User: What surface does this nanobody cover on its target, a phage tail protein?

Target: MKKNECTSLKTALLTPQPVVSEAVLLGTPVWLRRMTAAELIGHEEAMAAAQVEGDPRKASEISIQIIIDSLVQPDGTLIPVEDKPTAAELLAVHDNVVLLEAVGIVKRHAIGRLEDAEKN

Starting nanobody: QVQLQESGGGLVQAGGSLRLSCAASGSVLDLFTVTWYRQAPGKQREWVATMGFFGTTFYASSVEGRFTLSRDNAKNTVYLQMNSLKPEDTAVYYCNLFAVLESYWGQGTQVTVSS

A model of the two together, with the target as the first chain:
């Protein structure tokens, strides 16, 4: 039997409830999670490094990776890596217009904007 | 079709300040990673600063603490505030917008810092 663990304030603050949203990306219904702040910073660091190096293929793959890293199952659990496309695979089959639209949708989800609805 | 207009360059004494602008039309600027590069005569182009897709800012060690990126979404413009300028900051400064497979460059703006 597992020991019962007393819930502490620290444990409660480190155990957030999953937030999952349904969206249509690249013509496909998907479920999105919000990436953690550390994950967003990590993606930004990788992109900055690609800009320093002048590596456009790496930069393109990093741009697309935010889509892949945001995908979850409807219950918020992780999708196995083999069941998700790679950034290279998405770049191979989709044009830039639809990929840019998809990353914009993911950005809006990651940032979260609720205040505009109250004004109207 | 995205178009960029850089502005704000000029001649300034060492220790002075300039604010460079990178204004975009034809697309929303916050869909892009925005990077400033500079190129001095006879040198290779060097990275100066990047504002990432989510708004995180990164700076070359040579400019950190002196240069600051900011964004004005209403004007669809990114700014590079350059303080405590040194003669070695003299260069043509270029703004780049990058997203997925698209890379757009401005024509450059000259910054000259006299002793």
């Amino acid at each position: 039997m597992k020991k019962n663990e007393c819930t502490s304030l620290k444990t409660a603050l480190l155990t957030p409830q999953p937030v999952v949203s349904e969206a249509v990306l690249l013509g496909t219904p998907v479920w999105l999670r919000r990436m953690t702040a550390a994950e967003l910073i990590g993606h930004e660091e990788a992109m900055a490094a690609a800009q320093v190096e002048g590596d456009p293929r790496k930069a393109s793959e990093i741009s697309i990776q935010i889509i892949i890293d945001s995908l979850v199952q409807p219950d918020g659990t992780l999708i196995p890596v083999e069941d998700k496309p790679t950034a290279a695979e998405l770049l191979a089959v989709h044009d830039n217009v639809v990929l840019l639209e998809a990353v914009g949708i993911v950005k809006r989800h990651a940032i979260g904007r609720l205040e505009d609805a109250e004004k109207n | 079709q995205v178009q960029l207009q850089e502005s704000g360059g000029g001649l300034v004494q060492a220790g002075g300040s300039l604010r460079l602008s990178c204004a975009a039309s034809g697309s929303v600027l916050d869909l892009f990673t925005v990077t400033w590069y500079r190129q001095a005569p006879g040198k290779q182009r060097e990275w100066v600063a990047t504002m990432g897709f989510f708004g995180t800012t990164f700076y070359a060690s040579s400019v950190e603490g002196r240069f600051t990126l900011s964004r004005d979404n209403a004007k669809n413009t990114v700014y590079l505030q350059m303080n405590s300028l040194k003669p070695e900051d003299t260069a043509v400064y270029y703004c780049n917008l990058f997203a997925v497979l698209e890379s757009y460059w401005g024509q450059g703006t000259q910054v000259t810092v006299s002793s």

Expert: It covers a largely helical face, with E44, M47, A48 and Q51 on one side, S60, I64 and L100 nearby, and I66, K107 and I111 around the binder's CDR2. Numbering is sequential along each chain, not an antibody scheme. All structures and outcomes here are computed, and none comes from an experiment.

User: The binder's G52, in CDR2, only grazes target E44. What does G52L do?

Expert: It is predicted to be strongly deleterious. Leucine packs on target E44, M47 and A48, but binder T33 loses target M47 and binder D30 loses its salt bridge to target K107. The added bulk probably displaces neighbouring residues.

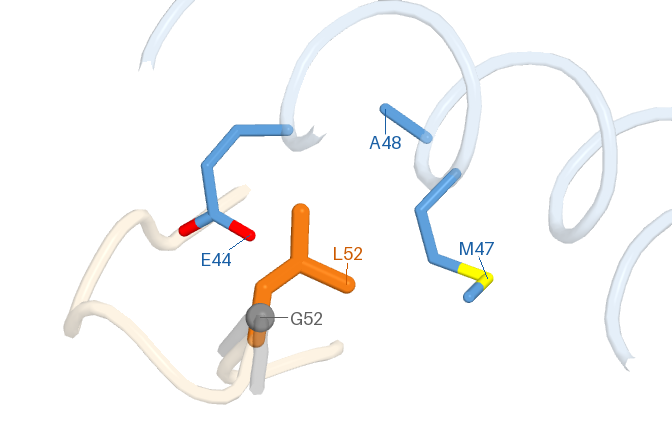
G52L beside target E44, M47 and A48, with the old side chain gray, the new one orange and target residues blue. Each close-up shows one of several predicted models, with close polar atoms joined by dashes; only those that persist from model to model count as bonds in the text.

User: Binder F54, also in CDR2, packs on target L40, E44, I66, K107 and I111. How does F54L fare?

Expert: This variant is expected to be a stronger binder and becomes the baseline. Leucine keeps target L40 and E44, including a backbone hydrogen bond to E44. Binder L31 gains target K107 and R108, although binder D30 lets go of K107. A smaller side chain may let the loops settle better.

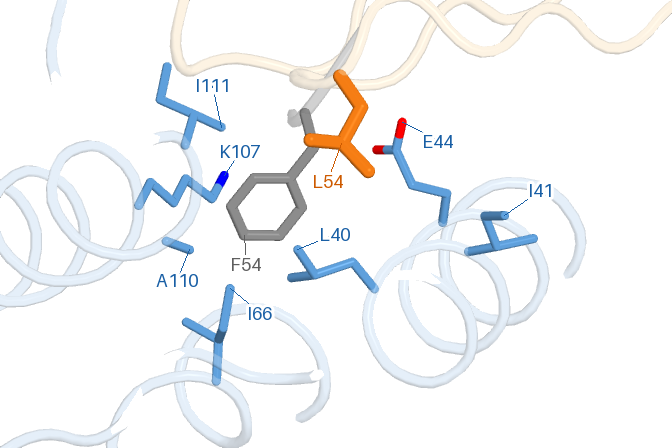
F54L with target L40, E44, I66, K107 and I111.

User: What about L54F/F58Y/V100L? L54 touches target L40 and E44, F58 lies on E44, E45 and A48, and V100 in CDR3 contacts S60, S63, I64, L99, L100 and V103.

Expert: A much weaker binder is expected. Phenylalanine regains its earlier contacts and tyrosine keeps those of F58, while the new CDR3 leucine loses target L100 and V103. Undoing F54L plausibly contributes, but the substitutions cannot be separated.

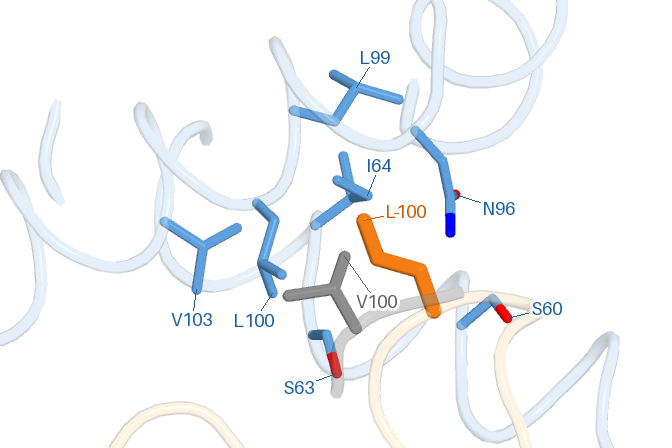
V100L among target S60, S63, I64, L99, L100 and V103.

User: In CDR1, V28 brushes target R108 and T35 brushes Q51, while F58 spans target E44, E45 and A48. What happens with V28R/T35S/F58Y?

Expert: The combination is predicted to be deleterious. Arginine sits near the like-charged target R113, serine finds no lasting partner, and tyrosine retains only target A48. Repulsion and lost packing could both matter.

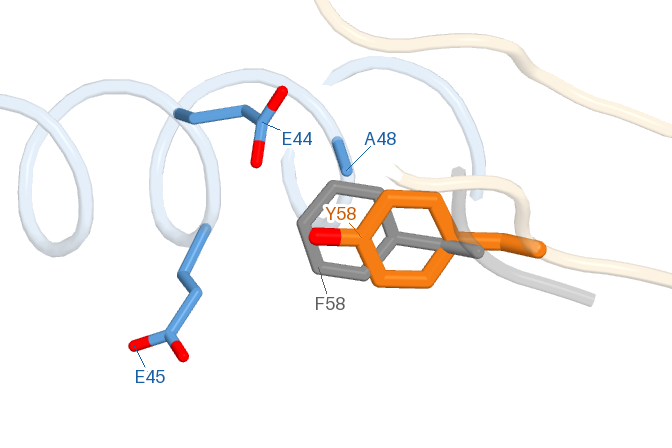
F58Y next to target E44, E45 and A48.

User: And G52M, at the glycine that grazes target E44?

Expert: The substitution is predicted to be severely deleterious. No reliable bound arrangement emerges, so there are no contacts to interpret. Even flexible methionine may need too much room.

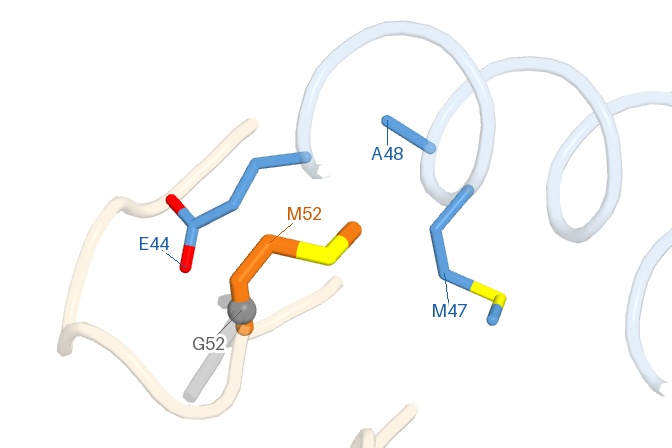
G52M with target E44, M47 and A48.

User: Consider L31Y/G52Y/F98Q. L31 contacts target G104, K107 and R108, G52 skims E44, and F98 in CDR3 rests on M47 and A59.

Expert: This variant is expected to bind far more weakly, and its placement on the target is uncertain. Tyrosine at 52 is a suspect, given leucine and methionine there, but the other substitutions may share the cost.

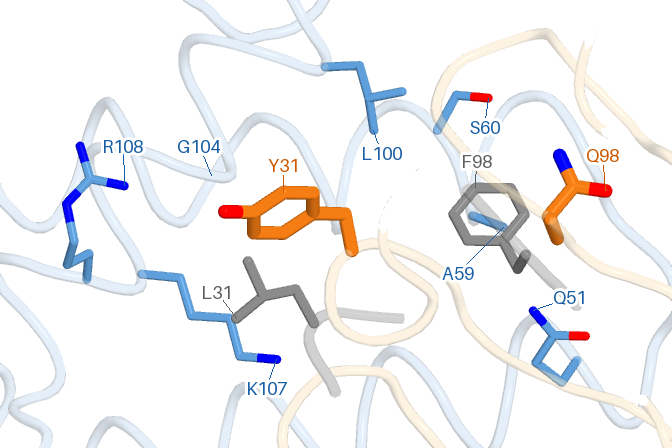
L31Y and F98Q with target Q51, A59, S60, G104, K107 and R108.

User: Binder V100 packs on target S63, I64, L99, L100 and V103, and its backbone hydrogen-bonds to S60. What does V100N do?

Expert: It is predicted to be neutral, and the baseline keeps valine. Asparagine still touches target L100 and V103 and hydrogen-bonds to K107, while binder L101 picks up target S60, I64 and L100. These gains may offset the lost valine packing.

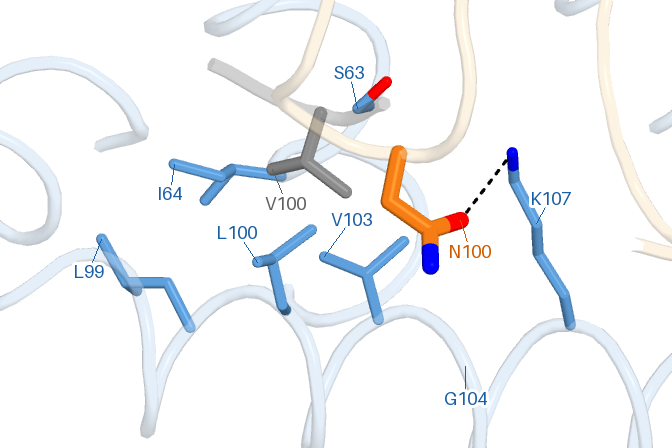
V100N amid target S63, I64, L99, L100, V103 and K107.

User: Binder F53, in CDR2, packs against target E44, I66, K107 and I111. How about F53K?

Expert: Predicted binding is much weaker. Only the backbone hydrogen bond to target E44 survives. Lysine probably cannot replace the ring's broad nonpolar surface, and its charge may be unwelcome near target K107.

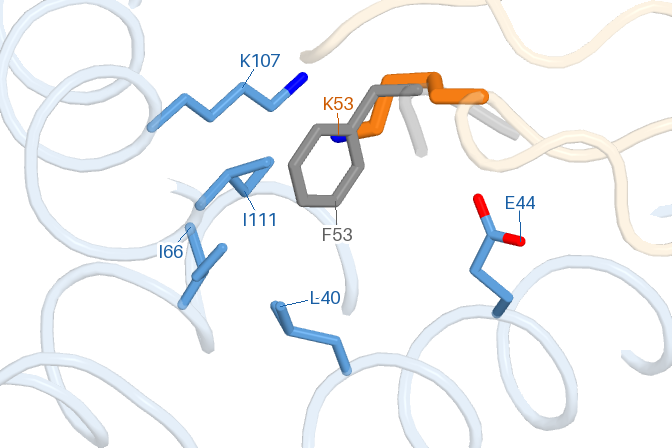
F53K beside target L40, E44, I66, K107 and I111.

User: In D30N/T35N/F98D, D30 starts without a stable partner, T35 just reaches target Q51, and F98 lies on target M47 and A59. What is the outcome?

Expert: Together they are predicted to be strongly deleterious. Binder N30 remains unengaged, while N35 and D98 both hydrogen-bond to target Q51. D98 loses target A59, and binder V100 loses target S63 and V103. A charge on this nonpolar patch may be costly, though this variant does not isolate it.

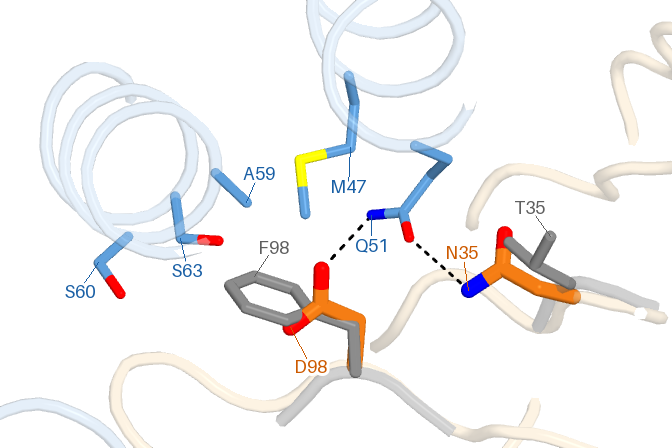
F98D and T35N near target M47, Q51, A59, S60 and S63.

User: What of L31V/L54N/L101Q? L31 contacts target G104, K107 and R108, L54 touches L40 and E44, and L101 in CDR3 packs on target N96.

Expert: The set is predicted to be beneficial and becomes the baseline. Valine keeps target G104 and the backbone bond to K107. Asparagine keeps the backbone bond to target E44 and touches I111, and glutamine meets target L91. Binder T56 also gains a backbone bond to target E44. CDR2 may sit better, but no single substitution can take the credit.

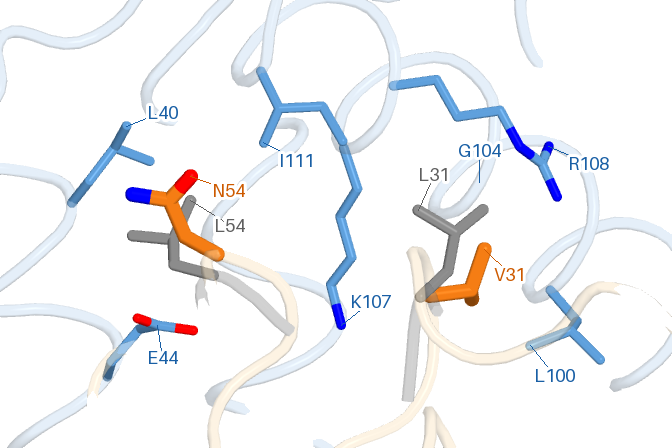
L31V and L54N with target L40, E44, G104, K107, R108 and I111.

User: Binder T35 makes only glancing contact with target Q51. What does T35V do?

Expert: A weaker binder is expected. Valine packs on target Q51, but the binder's framework Y37 loses its hydrogen bond to that residue's backbone, and binder T56 loses its backbone bond to target E44. Threonine may suit this polar spot better than a nonpolar group of similar size.

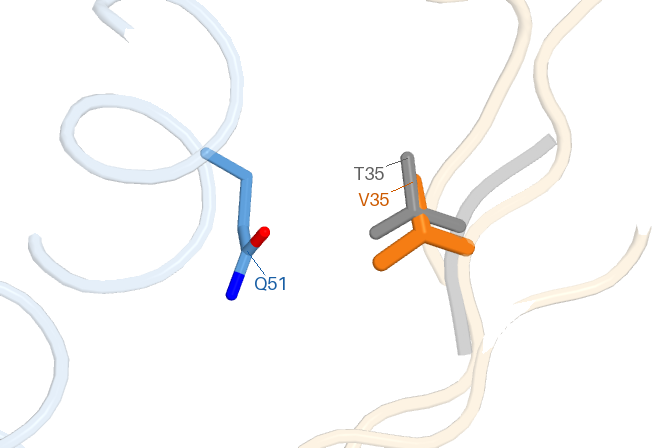
T35V beside target Q51.

User: Binder N54 touches target I111 and bonds to E44 through its backbone. How does N54F compare?

Expert: It is predicted to be deleterious. The ring contacts target L40, H43, E44, I66, K107 and I111, yet binder V31 loses target G104 and K107, and binder D30 loses a salt bridge to target R113. As the F54L comparison also suggests, a ring here may gain packing at the expense of CDR1.

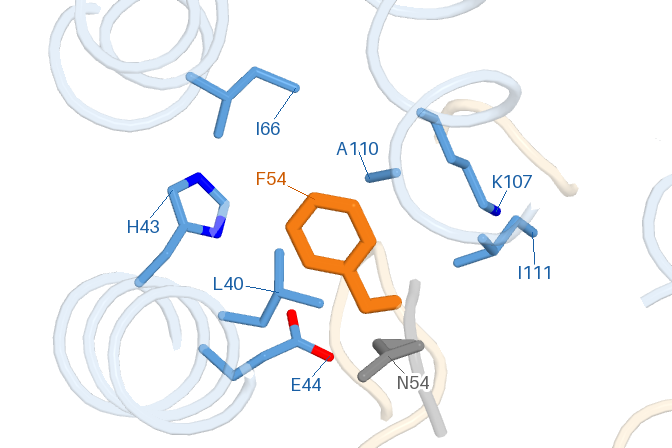
N54F among target L40, H43, E44, I66, K107 and I111.

User: Binder F98 covers target M47, A59 and S60. What about F98L?

Expert: The substitution is predicted to be highly deleterious. Leucine keeps target M47 and A59 but loses S60, and the binder's hydrogen bonds around target Q51 rearrange. Being nonpolar seems insufficient here, and the ring's size and flat shape probably matter.

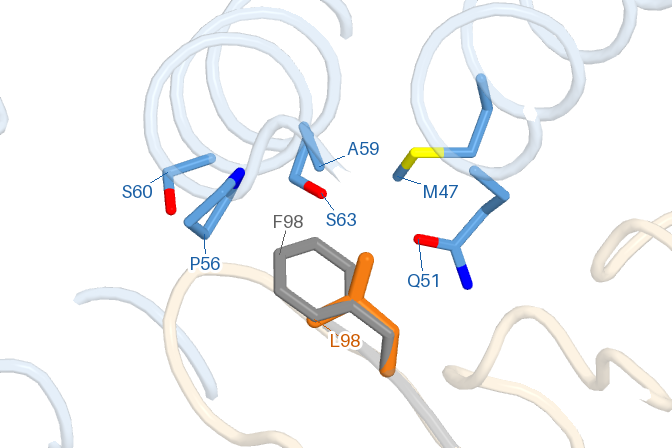
F98L with target M47, Q51, A59 and S60.

User: And F58L, where the ring lies across target E44, E45 and A48?

Expert: This variant is expected to be a far weaker binder. Leucine reaches only target E45, and binder N54 loses target E44 and I111. The ring likely braces CDR2 against the helix.

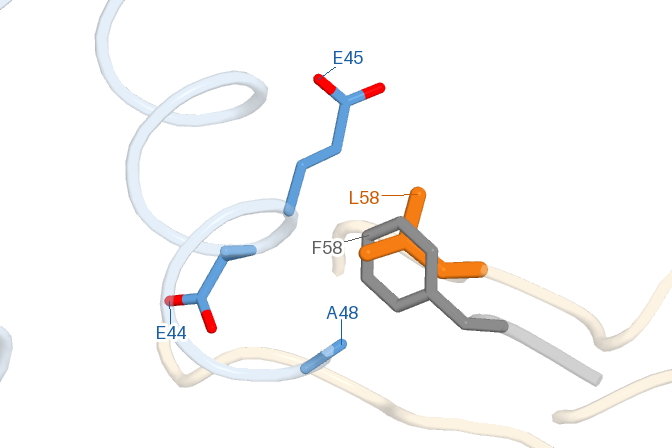
F58L beside target E44, E45 and A48.

User: Binder F53 now packs on target H43, E44, I66, K107 and I111. What happens with F53A?

Expert: It is predicted to be strongly deleterious. The backbone bond to target E44 remains, but the side-chain packing disappears. With no other contacts changing, the ring itself appears to be a major anchor.

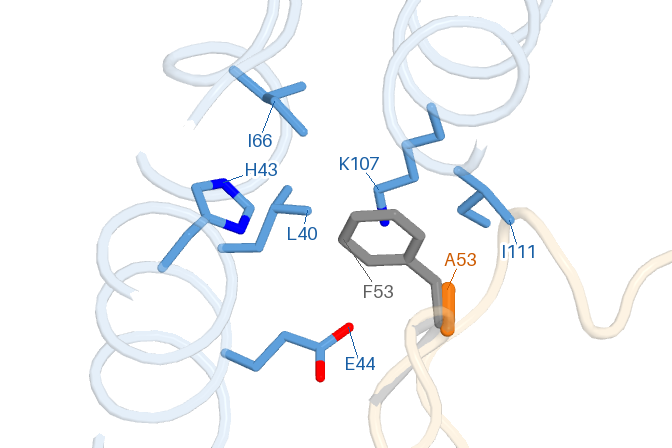
F53A with target H43, E44, I66, K107 and I111.

User: G52 still skims target E44. How does G52L fare on the present baseline?

Expert: Much weaker binding is again expected, this time without a dependable model of the complex. The substitutions elsewhere have apparently made no room for leucine.

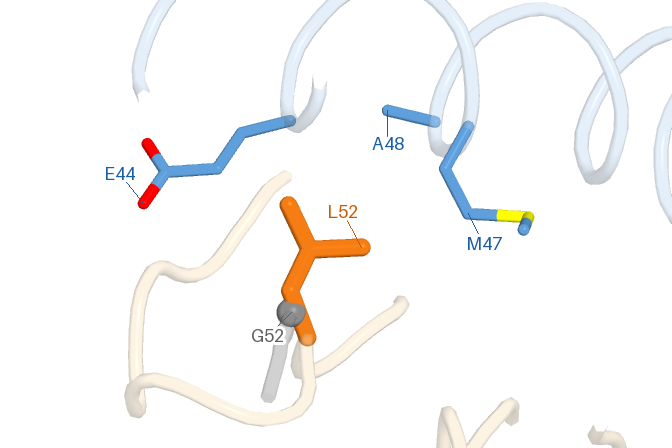
G52L near target E44, M47 and A48.

User: What does F53W do at the ring that contacts target H43, E44, I66, K107 and I111?

Expert: It is predicted to be deleterious, though less so than alanine. Tryptophan keeps target I66 and K107 and reaches L40, but stops packing on H43, E44 and I111. The larger ring seems only a partial fit.

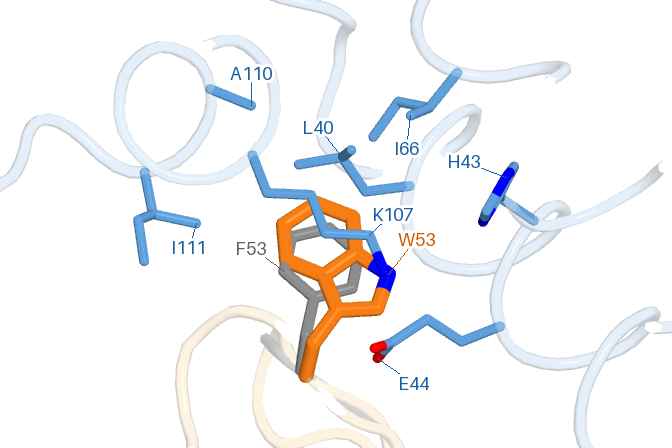
F53W among target L40, H43, E44, I66, K107 and I111.

User: Take F53K/N54F/Q101P. F53 packs on target H43, E44, I66, K107 and I111, N54 contacts E44 and I111, and Q101 touches L91.

Expert: A far weaker binder is expected. Lysine hydrogen-bonds to target S63 and packs on V103 and K107, phenylalanine takes over target I66 and I111, and proline meets target N96. Moving the ring along by one position apparently does not compensate. F53K and N54F are each unfavorable alone, so proline's effect is unclear.

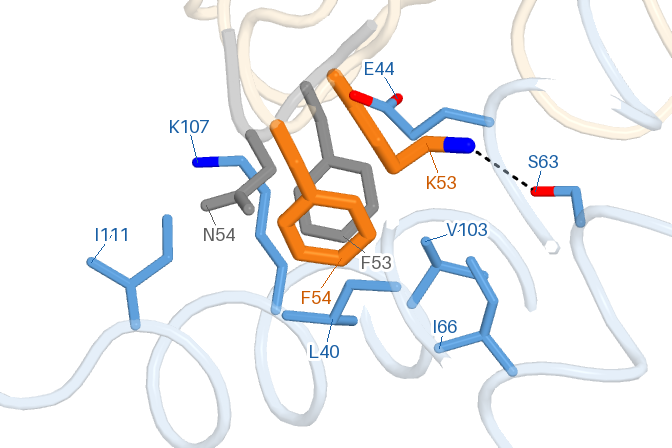
F53K and N54F with target L40, E44, S63, I66, V103, K107 and I111.

User: What about G52N, replacing the glycine's light touch on target E44?

Expert: It is predicted to be strongly deleterious. Asparagine packs on target E44 and M47 and hydrogen-bonds to the E44 backbone, but binder F53 and N54 lose their backbone bonds to that glutamate. As with the other replacements here, a side chain probably disturbs the loop's close approach.

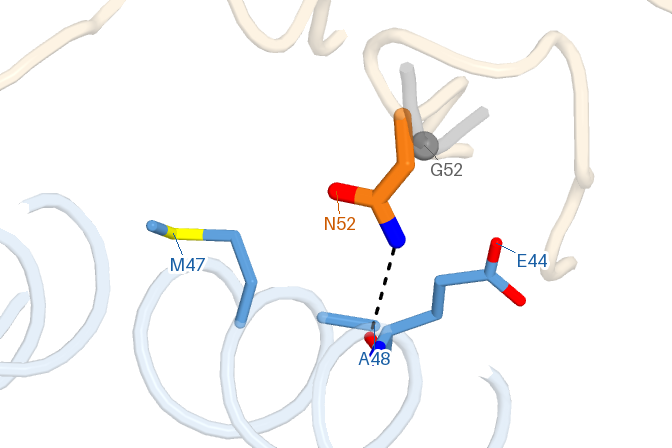
G52N beside target E44, M47 and A48.

User: Which design is best overall, and what does this target want from a binder?

Expert: The best carries L31V/F54N/L101Q relative to the start. It is expected to be a much stronger binder, and its interface is modelled with confidence.

Final nanobody: QVQLQESGGGLVQAGGSLRLSCAASGSVLDVFTVTWYRQAPGKQREWVATMGFNGTTFYASSVEGRFTLSRDNAKNTVYLQMNSLKPEDTAVYYCNLFAVQESYWGQGTQVTVSS

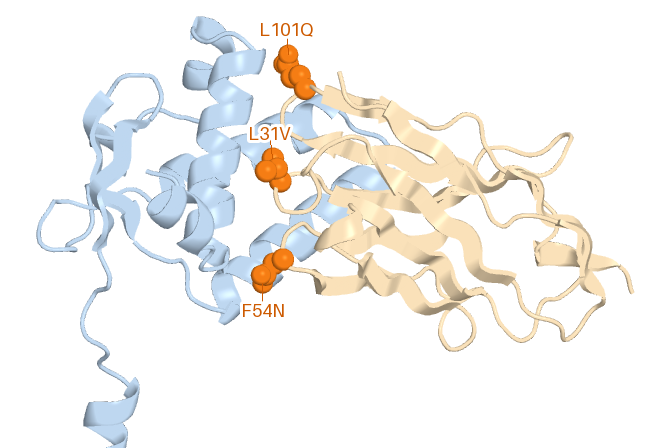
The whole final complex, with the target pale blue, the binder pale orange and side chains that differ from the start as orange spheres.

The predictions favor phenylalanine at binder positions 53, 58 and 98. F53 packs against target I66, K107 and I111, F58 lies across target E44, E45 and A48, and F98 covers target M47, A59 and S60. They also favor glycine at 52, within a CDR2 whose backbone hydrogen-bonds to target E44, and leucine or asparagine over phenylalanine at 54.

Near target Q51, threonine is preferred to valine at binder 35, beside the hydrogen-bonding Y37. Binder 100 accepts valine or asparagine, while V31 and Q101 are supported only as part of a combination.

The changes to avoid are adding a side chain at 52, shrinking any of the three anchoring rings, and putting lysine or tryptophan at 53. Extra contacts at one position are a poor guide when its neighbours lose theirs.